Mutating a minibinder against ribosome-binding factor A

Target, ribosome-binding factor A from Desulfobacterales: MKSYKRSSRVQSKILSSVADLIKKKVNDPRLEMATVTGVKMSDDLHDAYIYFTVYSTGSDRKRLQDEAMEGFDSASGFIRKLLAKQLGVRYMPKIRFIHDI

Starting binder, a helical protein of 93 residues: SIDKLAEMFVEVFRAMLKHGALTEDLLIDLFDRTLKKISKDEAVELLKRVVKKVAERLEFSEDEKETIKRVYEKLAEKYGIDEVLEVVRKNLQ

The two are predicted to dock like this:
């Protein structure tokens, strides 16, 4: 069996879960205008990079971007905990939020 | 400013494509947050502009085209705007 797609499967699970968790479980107004655009796992599955962008057409996009990053940083431990529970993994990767342009 | 909204949606589509994350759940969540706040006529205009722009500017696999079509079908049913379906079919053959 070819296993080179293992990180892809974990990426897909995190991707499907994280947007829902942010919407339903993370009650932080700084994240209301953020949308997840991707997840990438390191090859050793120790790190997960969660990409996001802020949805805004106004002149306040930079401010919302900074606020979203602060919100993600504040909630990262909580988000990691919830993801670990949903994935049922023994060792949850570190998560890092990256603004996507 | 429906056109500015459409431009922002194109950039989100581009980012999702870059990461292989053009999924039904993410697209519905993206659209719902906007469509809840605008009129039916504005929603039709936005969805038409988005599909025309993404079809013109981005390349999709067959699976990604099917995902977009399913998203538009669900949004059309949810918001009562079936007239967008012809535009998606025409542009994402």
């Amino acid at each position: 069996m070819k296993s080179y797609k293992r990180s892809s499967r974990v990426q897909s699970k995190i991707l499907s879960s994280v947007a829902d968790l942010i919407k339903k479980k993370v009650n932080d107004p700084r994240l209301e205008m953020a949308t997840v655009t991707g997840v990438k796992m390191s090859d050793d599955l120790h790190d997960a990079y969660i990409y996001f962008t802020v949805y805004s057409t106004g002149s306040d996009r930079k401010r919302l971007q900074d606020e979203a990053m602060e919100g993600f940083d504040s909630a990262s431990g909580f988000i990691r905990k919830l993801l670990a529970k949903q994935l049922g993994v023994r060792y949850m990767p570190k998560i890092r939020f990256i603004h996507d342009i | 400013s429906i056109d500015k909204l459409a431009e922002m949606f194109v950039e989100v589509f581009r980012a999702m494509l870059k990461h292989g994350a053009l999924t039904e759940d993410l697209l519905i969540d993206l659209f719902d947050r906007t469509l809840k706040k605008i009129s039916k006529d504005e929603a039709v205009e936005l969805l038409k502009r988005v599909v025309k722009k993404v079809a013109e500017r981005l390349e999709f696999s067959e699976d990604e085209k099917e995902t977009i079509k399913r998203v538009y079908e669900k949004l059309a049913e949810k918001y009562g705007i079936d007239e967008v379906l012809e535009v998606v079919r025409k542009n994402l053959q």

The site spans a target helix bearing L15, A19 and K23, strands bearing T35, T37, G38, Y51 and T53, a loop bearing Y55 and T57, and nearby E32, R61, D100 and I101. The binder meets it mainly with helices 1 and 2 and the loop between them. All structures here are modeled, so every effect on binding is a prediction rather than a measurement. Each round mutates the current lead, which at first is the starting binder.

Round 1 tries A21->V + L30->I, and predicted affinity is much lower. In the current lead, the binder's loop residue A21 rests against target L15, while L30 in helix 2 only grazes target Y55. The variant cannot be placed reliably on the target. A branched side chain may crowd the space beside target L15, but the two mutations are not separated.

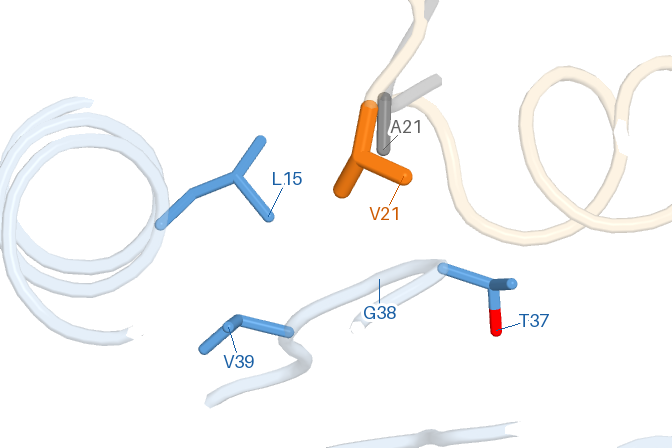
A21->V overlaid on the earlier pose near target L15, T37 and G38, with the old side chain gray, the new one orange and target residues blue. Dashes in these pictures mark polar contacts in a single prediction; the discussion ignores those that don't recur across predictions.

In round 2, L5->I + L30->F performs about the same in silico. Binder L5, in helix 1, lies against target Y55 and T57, and isoleucine keeps only T57. The larger F30 reaches target T35 and Y55. The loss and gain may cancel, or neither may matter much. The current lead stays.

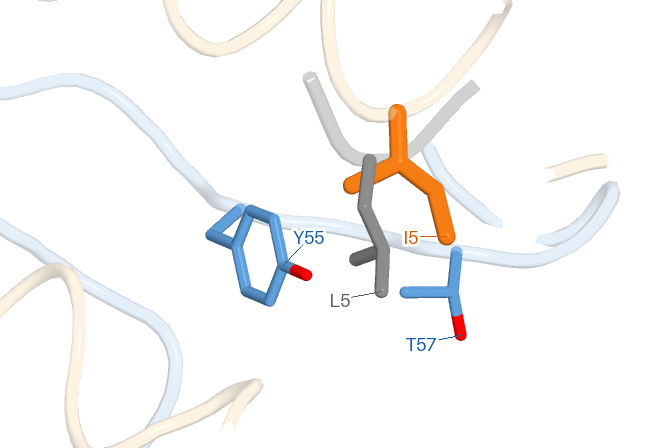
L5->I beside target Y55 and T57.

Round 3, L5->Q + H19->Y, gives a poorer predicted binder. Binder Q5 gives up the contact with target Y55. Binder H19, at the end of helix 1, sits against target T37, G38 and Y51 and hydrogen bonds to D100. Tyrosine keeps a bond to D100 but leaves T37. The bigger ring may fit the strand surface less well, though the polar residue at position 5 could also contribute.

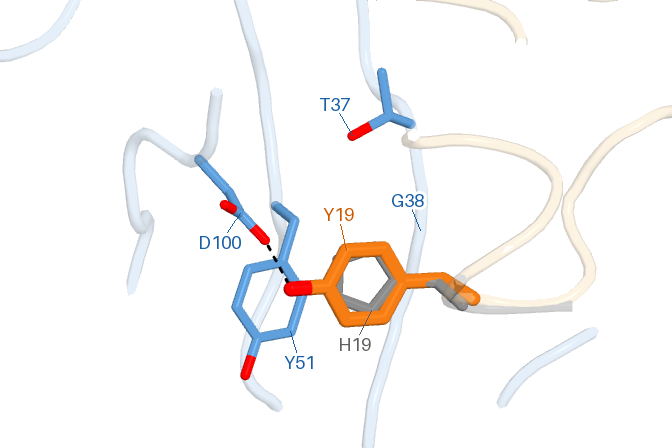
H19->Y among target T37, G38, Y51 and D100.

With L5->V + T23->E in round 4, predicted affinity is essentially unchanged. Binder V5 touches target T57 but not Y55, and E23, in the binder's loop, leans on target L15, which threonine hardly reached. Neither mutation is kept. Position 5 seems able to part with target Y55 at little cost.

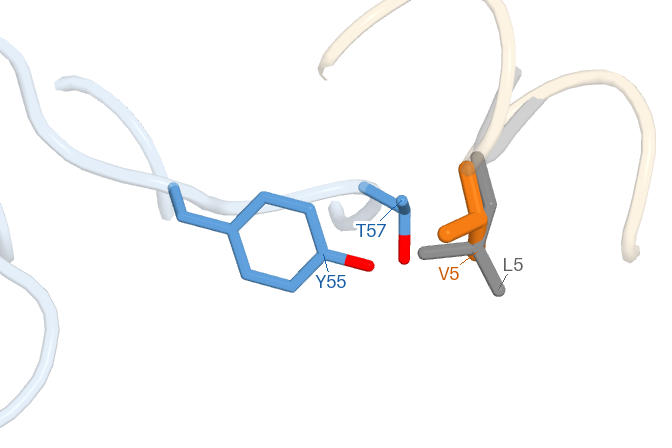
L5->V beside target Y55 and T57.

Round 5 combines L5->F + V12->L + K18->E + A21->K and underperforms in silico. No dependable pose emerges, so explanations rest on the old contacts. Binder K18 forms a salt bridge with target D100, and glutamate would put like charges together. Lysine at 21 asks for room beside hydrophobic target L15. The binder also grows at position 5 and at position 12, which faces the target strands, so no single cause stands out.

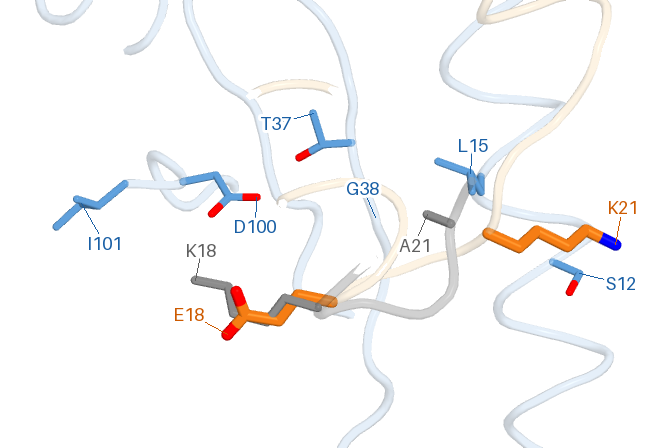
A21->K and K18->E with target S12, L15, T37, G38, D100 and I101.

Round 6 makes F9->L + K18->I + H19->T + L30->W, a far poorer predicted binder. Its position on the target is uncertain. Isoleucine cannot replace binder K18's salt bridge, and threonine is probably too short for H19's hydrogen bond, so both links to target D100 are at risk. The mutations at 9 and 30 also reshape the surface facing target Y55.

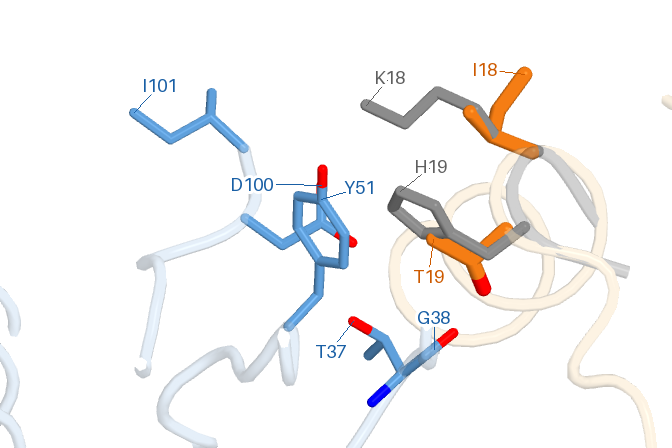
H19->T and K18->I overlaid on the earlier pose near target T37, Y51, D100 and I101.

In round 7, M8->Q + T34->I outperforms the current lead in silico and replaces it. Binder M8, in helix 1, lay against target Y55 and T57. Glutamine stays on Y55, reaches R61 and hydrogen bonds to the backbone of S56. In helix 2, I34 trades threonine's hydrogen bond to target Y55 for nonpolar contact. A plausible reading is that the tyrosine favors hydrophobic cover while the adjacent loop backbone welcomes an amide. Elsewhere, binder L30 settles onto target T35 and bonds to Y55 through its backbone, and binder K37 pairs with target E32, although R33 loses its bonds to target A34 and T35.

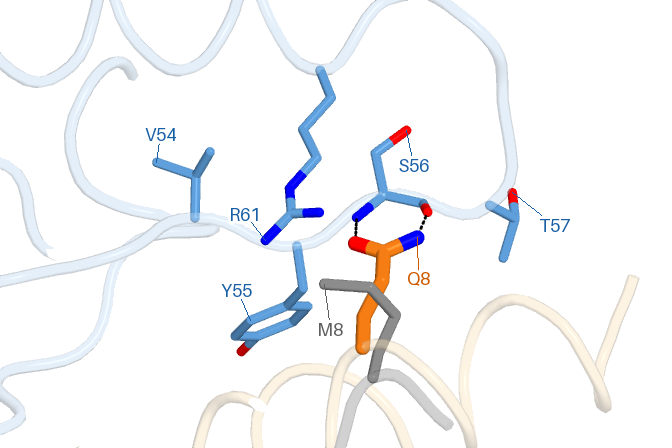
M8->Q near target Y55, S56, T57 and R61.

Round 8 tests Q8->M + L30->A, with no clear change in predicted affinity. Binder M8 lies along target Y55, S56 and T57 without the hydrogen bond. A30 loses the side-chain contacts with target T35 and Y55 but keeps the backbone bond. This hints that neither Q8 nor L30 is essential, although new contacts, including a salt bridge from binder D32 to target K23, may compensate. The current lead keeps Q8 and L30.

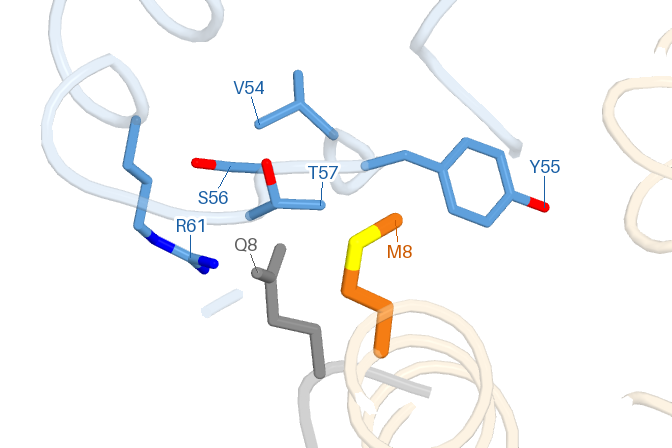
Q8->M near target Y55, S56, T57 and R61.

For L5->I + F9->Q in round 9, predicted affinity is lower. Binder I5 shifts from target Y55 to T57, and Q9 scarcely reaches the tyrosine that F9 covered from helix 1. Binder L30 also loses hold of it. Since I5 was tolerated in round 2, the polar residue at 9 is the likelier cause, presumably because it leaves target Y55 less enclosed.

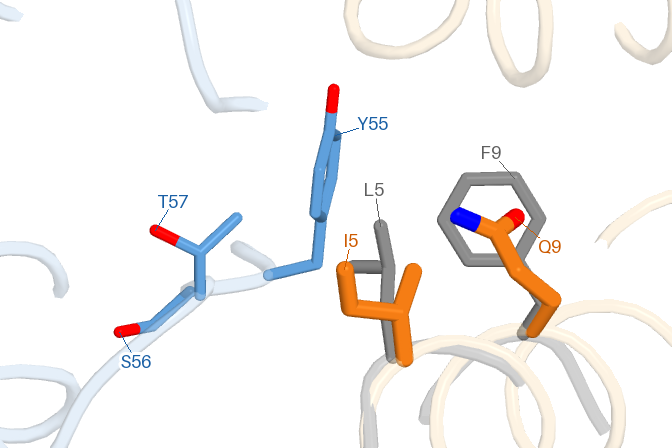
L5->I and F9->Q beside target Y55, S56 and T57.

Round 10, K4->R + E11->A + A21->E + D29->G, underperforms badly in silico. The modeled complex is too uncertain to give contacts. In the current lead, K4, E11 and D29 have little or no hold on the target, whereas A21 sits against target L15. A larger, charged residue there is one suspect. Another is glycine at 29, which could loosen helix 2.

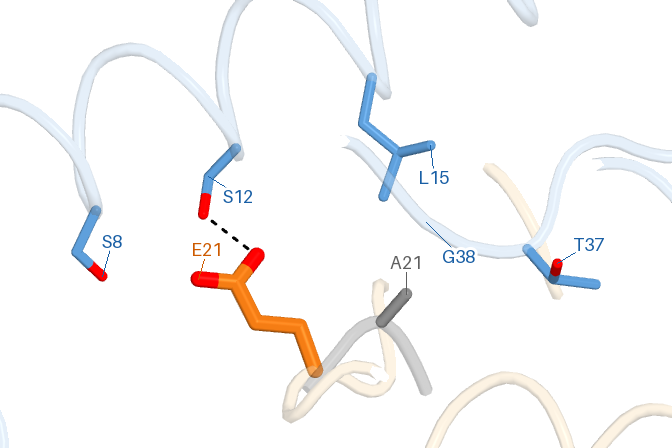
A21->E with target S8, S12, L15, T37 and G38.

Round 11 brings L30->V + K37->R, and the variant is a comparable predicted binder. Binder V30 still touches target T35 and Y55, though the backbone bond is gone. Binder R37 keeps the salt bridge with target E32 and adds contact with M33. These conservative swaps largely preserve the local chemistry, and neither is carried forward.

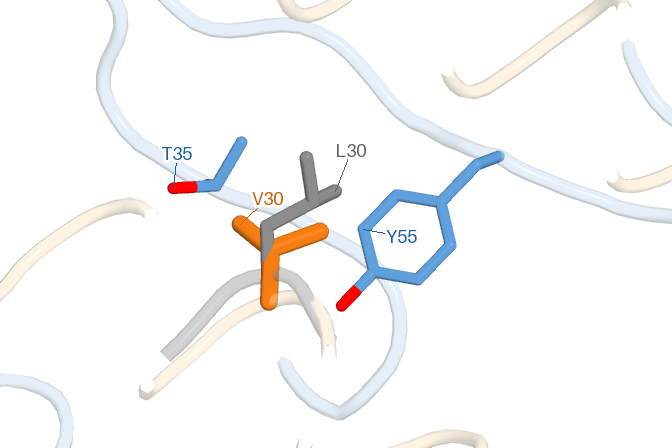
L30->V beside target T35 and Y55.

In round 12, F9->L + E11->D yields a better predicted binder, now the current lead. Binder L9 remains against target Y55, so an aromatic ring appears unnecessary there. Binder E11 only brushed target I101, whereas the shorter D11 rests on it and forms a salt bridge with target R61. The binder's S1 also gains a backbone hydrogen bond with target T57. The charge pair may help, but it comes together with the leucine and cannot take the credit alone.

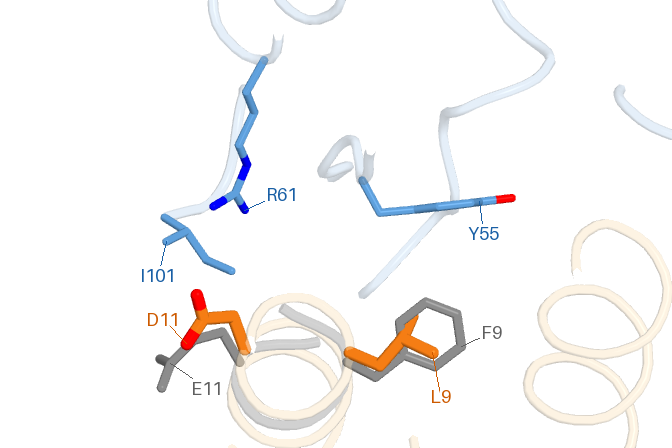
E11->D and F9->L with target Y55, R61 and I101.

Round 13 applies D11->I + K18->H + H19->Y + L26->I, and predicted affinity falls sharply. No trustworthy pose results. The mutations remove the binder's acid facing target R61, alter both partners of target D100, and reshape L26, which meets target L15 from helix 2. Disturbing so many anchors at once probably exceeds what the interface can absorb.

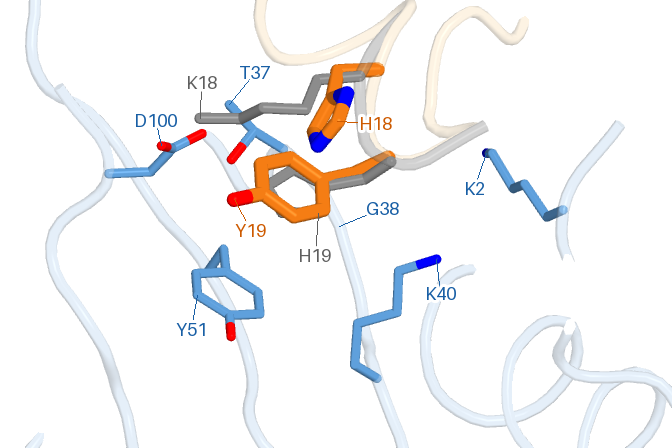
H19->Y and K18->H near target T37, G38, K40, Y51 and D100.

Round 14, D3->E + D11->E + I34->T + K48->E, gives a much poorer predicted binder. Binder positions 3 and 48 have no lasting target contact before or after. E11 loses the salt bridge with target R61, and T34 returns to hydrogen bonding with target Y55 in place of nonpolar contact. Binder R33 loses its own bond to that tyrosine. Alongside round 7, this supports a hydrophobic residue at 34, without isolating its effect.

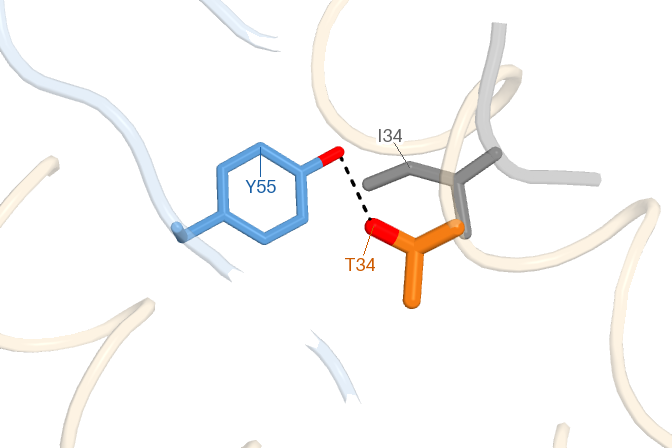
I34->T beside target Y55.

In round 15, A15->G + L30->F underperforms in silico. The methyl group of binder A15, in helix 1, touches target T37 and I101, and glycine leaves almost no contact. Binder F30 meets target T35 and Y55 just as leucine does. With F30 tolerated in round 2, glycine is the more likely problem, as it both removes a close contact and tends to destabilize helices.

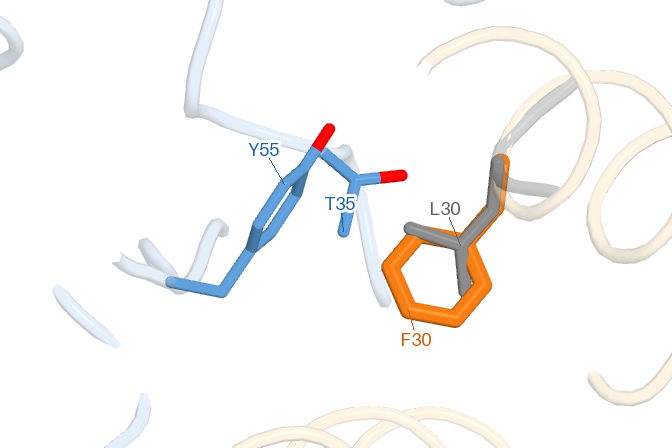
L30->F beside target T35 and Y55.

Round 16 introduces V12->I + D29->N. Predicted affinity is higher, and the variant becomes the current lead. Binder V12 already lay on target T35 and T53, and isoleucine's extra carbon extends the contact to Y55. Neutral N29 rests against target K23, which aspartate was hardly reaching. Fuller packing over the strands is a reasonable explanation, though either mutation could be responsible. The gain comes despite the loss of the salt bridge between binder D11 and target R61.

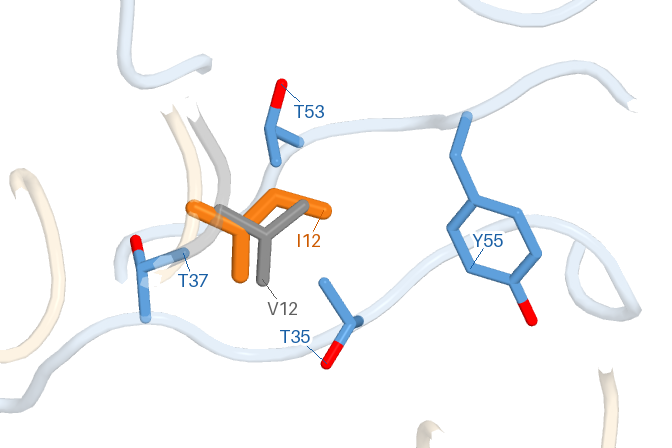
V12->I among target T35, T37, T53 and Y55.

Round 17 tries D11->E + R33->Q + K37->I + K52->R, which outperforms in silico and takes over as the current lead. Binder D11 had drifted out of contact, and the longer E11 restores the salt bridge with target R61. It failed to do so in round 14, so the best length seems to depend on its surroundings. Binder Q33 keeps arginine's hydrogen bonds to the backbone of target E32 and A34 and adds one to Y55. Binder I37 exchanges the salt bridge with target E32 for hydrophobic contact with M33, while position 52 stays off the interface. Each mutation's share of the gain is unknown.

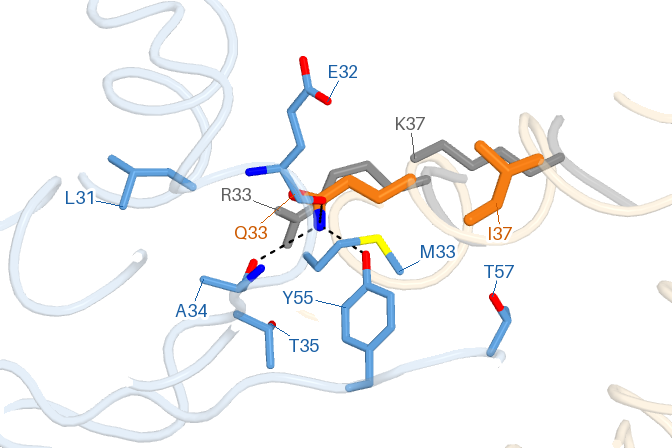
R33->Q and K37->I near target E32, M33, A34, T35 and Y55.

With H19->M + N29->Y in round 18, predicted affinity is far lower. The variant finds no convincing placement. Methionine lacks the ring and the hydrogen-bond donor that binder H19 presents to target Y51 and D100. Binder N29 now lies against target A19, where a tyrosine may be too bulky.

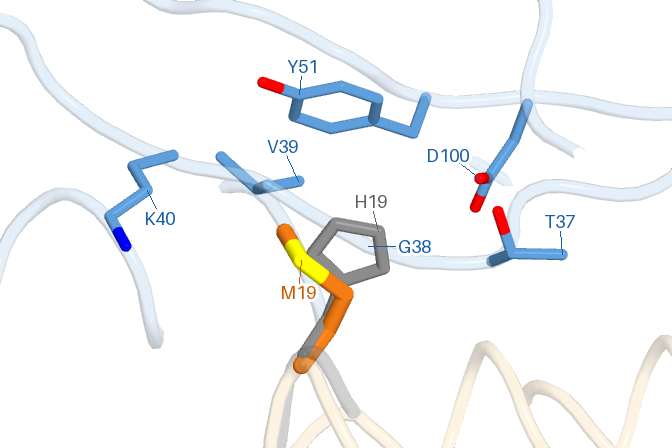
H19->M overlaid on the earlier pose near target T37, G38, Y51 and D100.

Round 19, H19->G + E66->K, produces a poorer predicted binder. Binder position 66, in helix 4, is away from the target in both designs. G19 only skims target T37, G38 and V39, losing the contact with Y51 and the bond to D100. The neighboring salt bridge from binder K18 to target D100 disappears too. This points to the histidine as a support for that whole end of the interface.

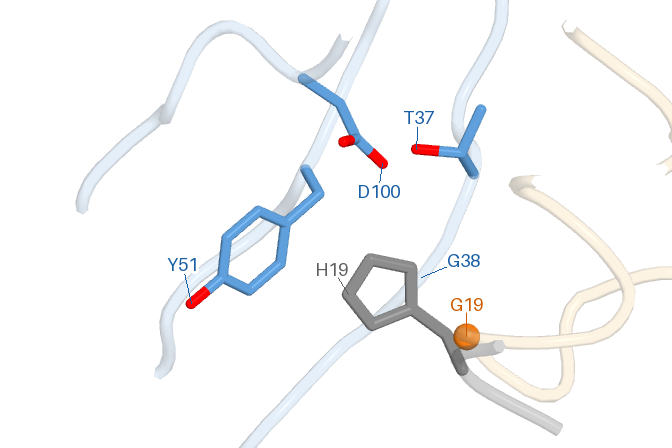
H19->G among target T37, G38, Y51 and D100.

The best design is the round 17 lead, a far better predicted binder than the start, with a confidently modeled interface. It carries M8->Q + F9->L + V12->I + D29->N + R33->Q + T34->I + K37->I + K52->R, with position 11 back at glutamate.

Final sequence: SIDKLAEQLVEIFRAMLKHGALTEDLLINLFDQILKIISKDEAVELLKRVVRKVAERLEFSEDEKETIKRVYEKLAEKYGIDEVLEVVRKNLQ

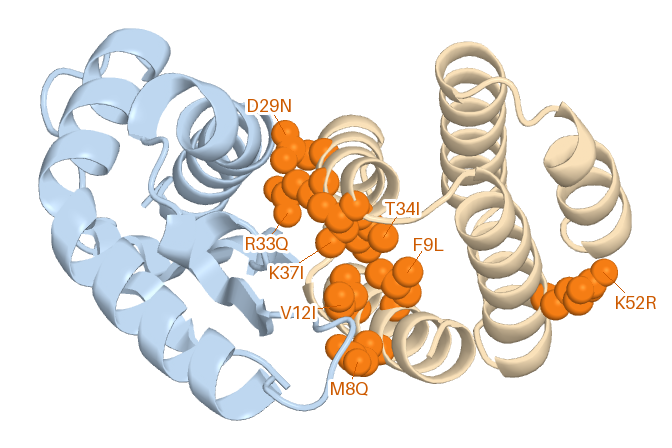
The final complex, with the target pale blue, the binder pale orange and side chains that differ from the start as orange spheres.

The predictions favor a binder that surrounds target Y55 with hydrophobic side chains, notably isoleucine at binder positions 12 and 34, with a nonpolar residue at 9 as well. Positions 5 and 30 tolerate several nonpolar sizes. Glutamines at 8 and 33 can hydrogen bond to exposed target backbone at S56, E32 and A34, and I37 covers target M33. An acid at binder position 11 complements target R61, although that bridge comes and goes.

At the other end, the models favor keeping binder H19 and K18 facing target D100, A15 against target T37 and I101, and A21 and L26 against target L15. Every variant that replaced H19, K18 or A21 underperformed in silico, always with other mutations present. The changes to avoid on this evidence are larger residues at 21, loss of the positive charge at 18, replacement of H19, glycine in the contacting helices, and polar residues at 9 or 34 beside target Y55.